# Fitting a nanobody to dihydroneopterin aldolase

A surface that mixes greasy side chains, charges and exposed backbone poses a chemical problem: a binder must cover the nonpolar parts without stranding the polar ones. Such a site, spanning strands, loops and a helix, was the target on 7,8-dihydroneopterin aldolase from Alphaproteobacteria.

Target sequence: MAITRIFIRNLELLARIGIHGHEQGMPQPVRINVDLEAEASPRQDSVEEVVDYETIANGIRDIIADGHINLAETLAERIAAKCLADARVSKARIRVEKLHALQGAEAAGVEIERP

Starting nanobody: QVQLVESGGGSVQAGGSLRLSCAASGNIDSIILIGWFRQAPGKEREGVAALDTKYGNPYYADSVKGRFTVSLDNAKNTVYLQMNSLKPEDTALYYCAAVDELGPGGILSPESYDYWGQGTQVTVSA

Folding the sequences together gives this model.
């Protein structure tokens, strides 16, 4: 079985995320990376035949738009679950970076792989 | 001290298109979200589409995905809503809204927005 890898690199968004008092109500920049493994592309040139990275990006935006999320891990888990809901996706690796979380660091965050 | 002025509303038959404009002026440098809301007679005001001003990420209500497109012209400080494949259900008073600090509510929740325009009517006939 051939595997296609689908990815989103460095999607930057304003997200309400974090448990600290100064984070409540103040959106902060996050950077998200998605790497998926899926069944090989079919022969037809059709968006219905492939895992669509635009649909994945819109799913991420929907999660962020819904409200405040306390942990970067929770955001990563929700993104992974959304990606794996497509039966063609066999593995999802999600990286969530908080760009202003740690003074002196470019970013701090989590990366998960599911299953 | 943010002023929002909508335009472009009108009447159209189902399946048609309209483009709404929202001109922003005043102290707009601090605005982080700007978008479109609508209110049909007898219904609550609901979010339609919004756009963050830093990265340009668009957000859409499920009812309009694939039909409406929100965009921003930074040179003119104008936000647009391109509405295609209009349905009678889209008939409403459409408002532009903006906010400089978003609370815990959703991006498409009217409660999250502080600055509002006066509205422009969109009427879609069967």

All structures were computed, and every verdict on binding came from a prediction rather than a measurement. Numbering ran sequentially along each chain, without an antibody scheme. Each mutant was made from the current lead, the best design so far, and was discarded unless it beat that lead.

## CDR3 along the target's loops

E101N + P104A outperformed the starting design in silico and became the current lead. Asn101 lay against the target's Met26 as glutamate had, but without a charge. Ala104 lost proline's backbone hydrogen bond to the target's Arg16, while the binder's Gly103 gained a backbone bond with the target's Gly25. The loop may have settled differently, though neither mutation could be credited alone.

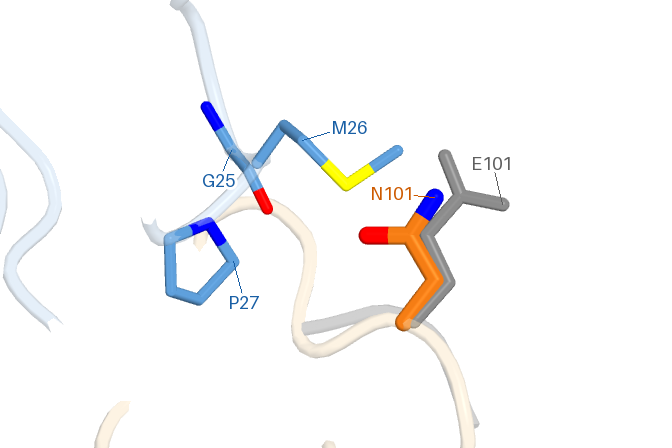
E101N near the target's Gly25, Met26 and Pro27, with the old side chain gray, the new one orange and target residues blue. Only one of the repeated predictions is pictured each time, with dashes for its possible hydrogen bonds; a bond that most other predictions lack is treated as absent in the text.

G105N + G106Q was predicted to weaken binding. Asn105 kept glycine's backbone hydrogen bond to the target's Arg16. Gly106 had only grazed the target, whereas Gln106 packed against its Asp66 and hydrogen-bonded to it. These added contacts left the decline unexplained.

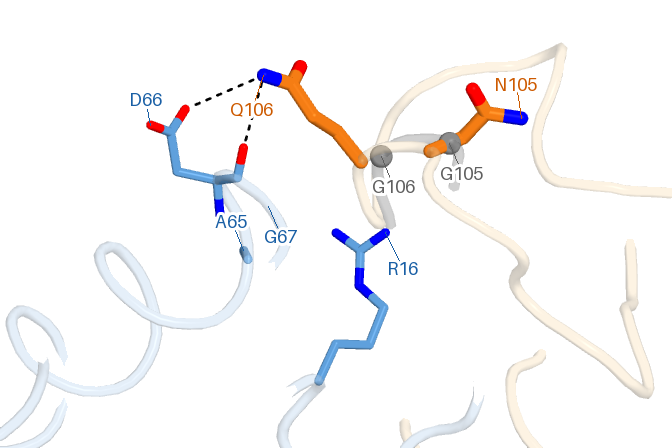
G105N and G106Q beside the target's Arg16, Ala65, Asp66 and Gly67.

## CDR2 and CDR3 on either side of the strands

D52S + G103E scored far below the current lead. No reliable pose emerged. In CDR2, Asp52 had merely brushed the target's Leu14, while Gly103 had bonded through its backbone to the target's Arg16 and Gly25. Glycine adopts backbone angles that other residues resist, so glutamate may have distorted the loop.

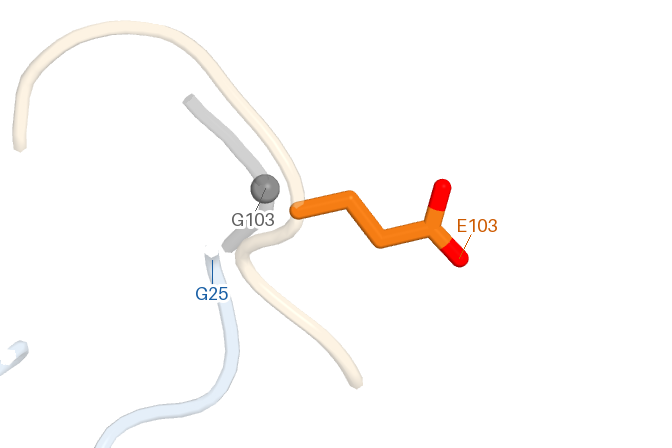
G103E overlaid on the earlier pose, near the target's Gly25.

N57D + L102Y was expected to hurt binding severely, and its placement was uncertain. Asn57 had touched the target's Leu13 and hydrogen-bonded to its Arg61 and Glu12 backbone. Aspartate lacks the amide donor and would bring negative charge near Glu12. Tyrosine might also have crowded the spot where Leu102 had met the target's Arg16 and Pro27.

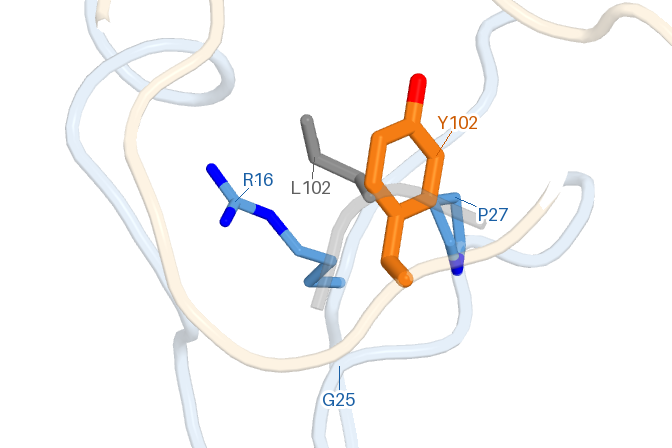
L102Y overlaid on the earlier pose, with the target's Arg16, Gly25 and Pro27.

With L102P + A104P, predicted binding was improved, and the mutant became the current lead. Pro102 kept leucine's contact with the target's Pro27 but gave up Arg16. Where alanine had made only glancing contact, the restored Pro104 rested on the target's Gly25 and formed a backbone hydrogen bond with its His68. The binder's Ile107 also regained a backbone bond with the target's Ala65. The prolines plausibly stiffened CDR3 in a suitable shape.

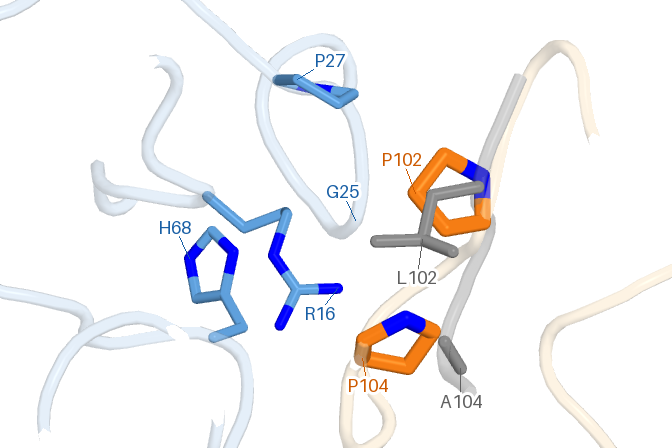
L102P and A104P among the target's Arg16, Gly25, Pro27 and His68.

Y55F + G106A scored above the current lead and replaced it. Like tyrosine, Phe55 covered the target's Glu12, Leu13 and Leu14, and it also reached Pro29. Ala106 packed against the target's Asp66, which glycine had only skimmed. Shedding a hydroxyl may have suited the largely nonpolar strand patch, although the added methyl could also have contributed.

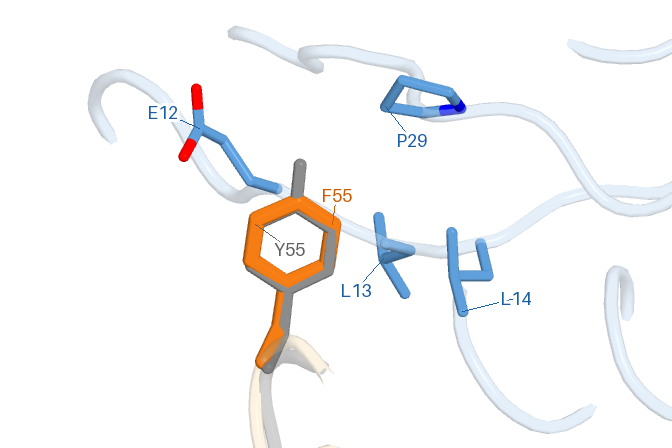
Y55F against the target's Glu12, Leu13, Leu14 and Pro29.

F55L + N57A underperformed by a wide margin in silico. The model could not place it with confidence. Leucine offered less surface than the Phe55 ring for covering the strands, and alanine could not reproduce Asn57's hydrogen bonds to the target's Glu12 and Arg61. Either loss might have been responsible.

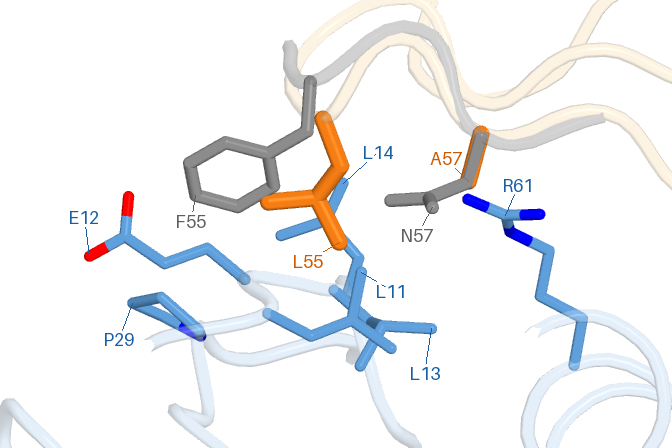
F55L and N57A overlaid on the earlier pose, with the target's Leu11 to Leu14, Pro29 and Arg61.

## The helix face and the neighboring leucine

For Y59L + P104G, predicted binding was sharply reduced, with no dependable pose. Tyr59 had lain across Arg61 and Ala65 of the target's helix, and Pro104 had engaged the target's Gly25 and His68. Leucine may have fitted the helix less well, while glycine probably loosened CDR3.

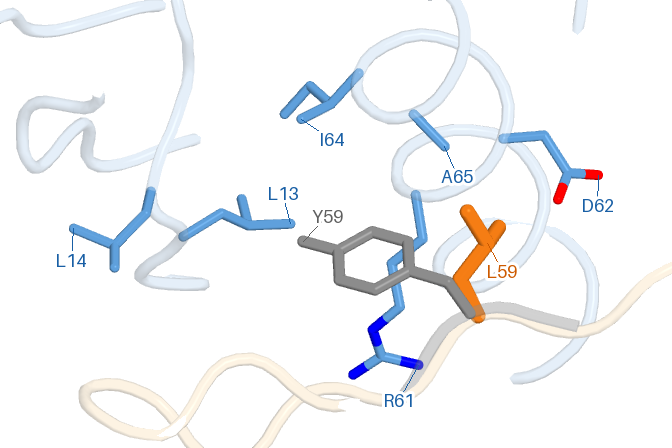
Y59L overlaid on the earlier pose, near the target's Leu13, Leu14, Arg61, Asp62, Ile64 and Ala65.

I32L + I107L was predicted to strengthen binding and took over as the current lead. In CDR1, Leu32 kept isoleucine's contact with the target's Pro27 and added Leu14. Leu107 preserved the packing and backbone bond at the target's Ala65 while also reaching Arg16. Leucine branches farther from the backbone than its isomer, so the gain probably reflected shape.

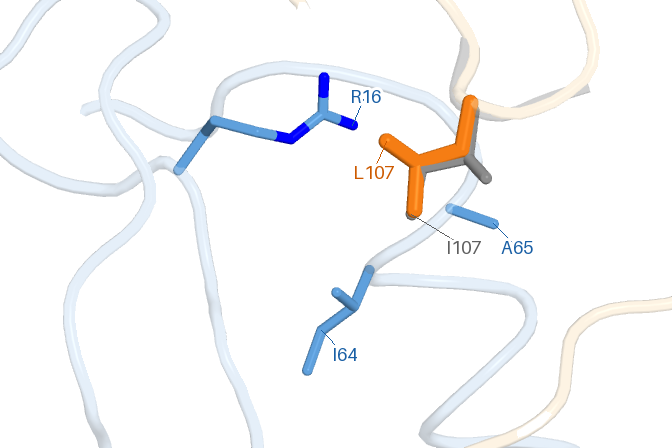
I107L beside the target's Arg16, Ile64 and Ala65.

D52N + K54F fell far below the current lead in silico and yielded no trustworthy pose. Asp52 and Lys54 had both packed against the target's Leu14. Phenylalanine might seem a natural partner for leucine, but its rigid ring may not have fitted where a flexible chain had. Both mutations also removed charges that might have supported CDR2.

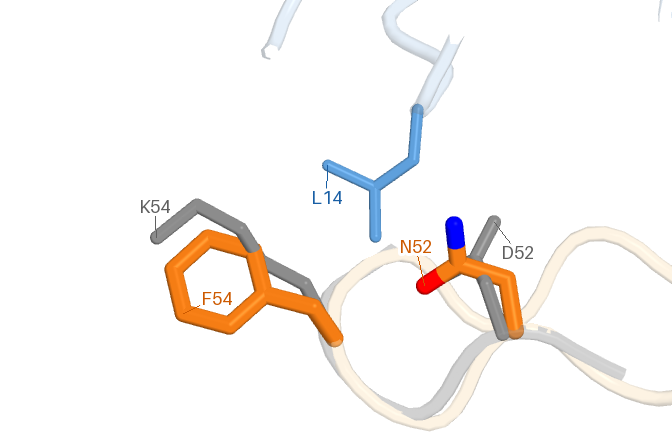
D52N and K54F overlaid on the earlier pose, around the target's Leu14.

G105P + L107F was expected to hurt binding. Pro105 retained the backbone bond to the target's Arg16, and Phe107 added the target's Ile64 to leucine's contacts. However, the binder's Pro104 lost its hold on the target's Gly25 and His68, suggesting that a local gain had displaced the loop's tip.

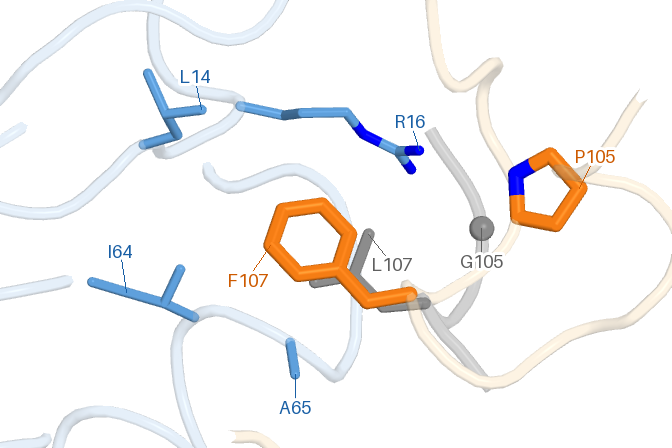
G105P and L107F near the target's Leu14, Arg16, Ile64 and Ala65.

L32P + A106W scored far below the current lead, and its docking was uncertain. Leu32 had bridged the target's Leu14 and Pro27, whereas Ala106 by then only grazed the target's Ala65 and Asp66. Proline could have bent CDR1, and tryptophan may have been too bulky beside the helix.

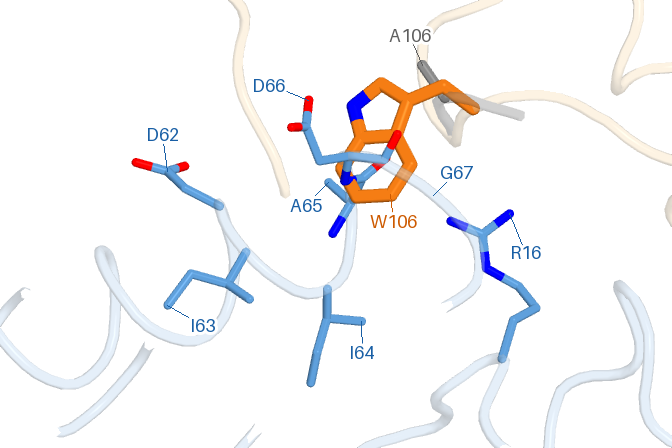
A106W overlaid on the earlier pose, with the target's Arg16 and Asp62 to Gly67.

## CDR2 against the helix

P58Y + Y59V underperformed the current lead in silico. Tyr58 kept proline's packing on the target's Arg61 and added hydrogen bonds to that residue and to the target's Asn58. Val59 still touched the target's Arg61 and Ala65, but the binder's Leu32 slipped off the target's Leu14. A small shift of the nanobody may have outweighed the new bonds.

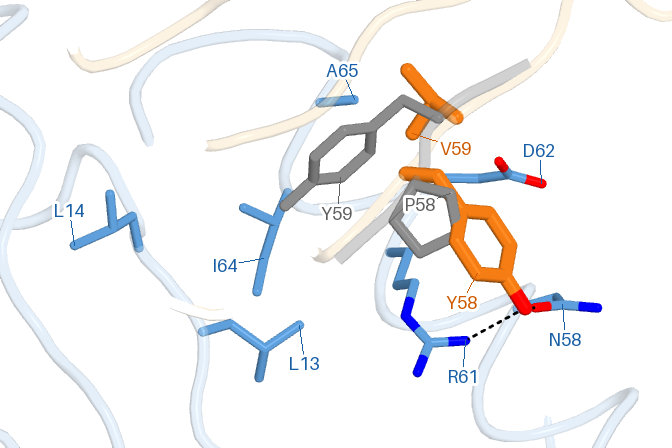
P58Y and Y59V facing the target's Leu13, Leu14, Asn58, Arg61, Asp62, Ile64 and Ala65.

N57Y + Y59H was predicted to weaken binding greatly, and the model settled on no convincing arrangement. Tyrosine was probably too large to reproduce Asn57's link between the target's Glu12 backbone and Arg61. Histidine offered the helix a smaller, more polar ring than Tyr59 had.

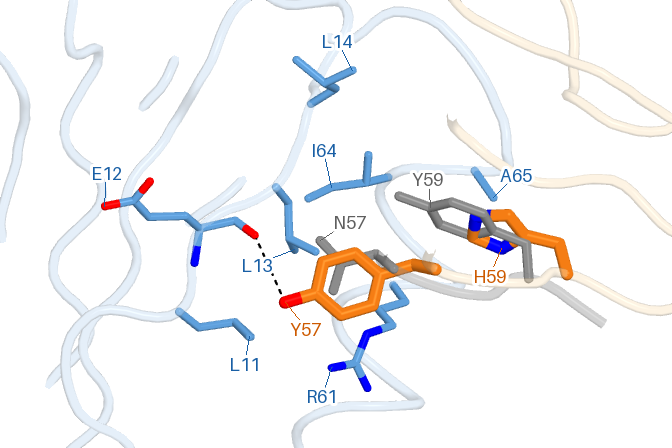
N57Y and Y59H with the target's Leu11 to Leu14, Arg61, Ile64 and Ala65.

Predicted binding was also heavily reduced by L32A + Y59A, which left the pose unresolved. Leu32 had covered the target's Leu14 and Pro27, and Tyr59 its Arg61 and Ala65. Trimming both to methyl groups presumably removed too much packing surface.

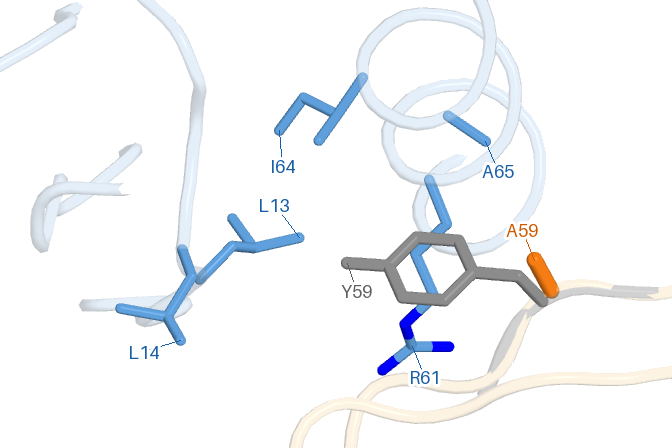
Y59A overlaid on the earlier pose, near the target's Leu13, Leu14, Arg61, Ile64 and Ala65.

## The assembled interface

The best design carried I32L + Y55F + E101N + L102P + G106A + I107L, with position 104 back at its original proline. It scored far above the starting nanobody, and its predicted interface was confident.

Final sequence: QVQLVESGGGSVQAGGSLRLSCAASGNIDSILLIGWFRQAPGKEREGVAALDTKFGNPYYADSVKGRFTVSLDNAKNTVYLQMNSLKPEDTALYYCAAVDNPGPGALLSPESYDYWGQGTQVTVSA

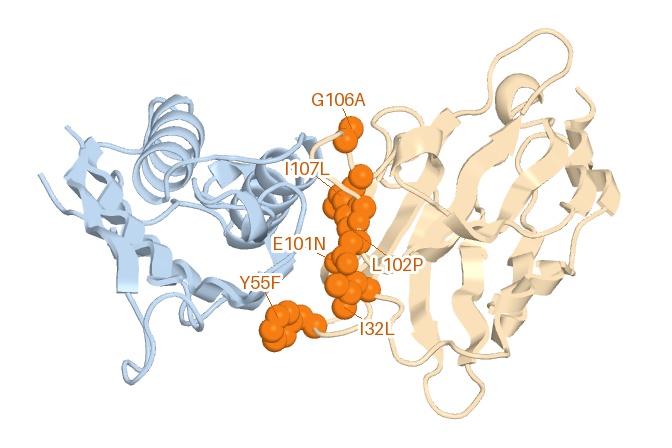
The whole final complex, with the target pale blue, the binder pale orange and side chains that differ from the start as orange spheres.

Because mutations came in pairs, each preference remained an inference. Over the target's Leu13, Leu14, Pro27 and Pro29, the predictions favored fitted nonpolar cover from the binder's Leu32, Phe55 and Pro102, with Asp52 and Lys54 retained beside Leu14. At the helix they favored the binder's Pro58, Tyr59 and Leu107, with the small amide of Asn57 linking the target's Arg61 to its Glu12 backbone. A salt bridge from the binder's framework Lys65 to the target's Asp62 appeared in both the starting and final models but was never probed.

Along the target's loops, the predictions favored backbone hydrogen bonds from the binder's Gly103, Pro104 and Gly105, flanked by a neutral Asn101 and a small Ala106. They disfavored mutants that replaced Asn57, Tyr59 or either of those glycines, put bulky rings at binder positions 54, 102, 106 or 107, or gained a local contact at the cost of packing elsewhere.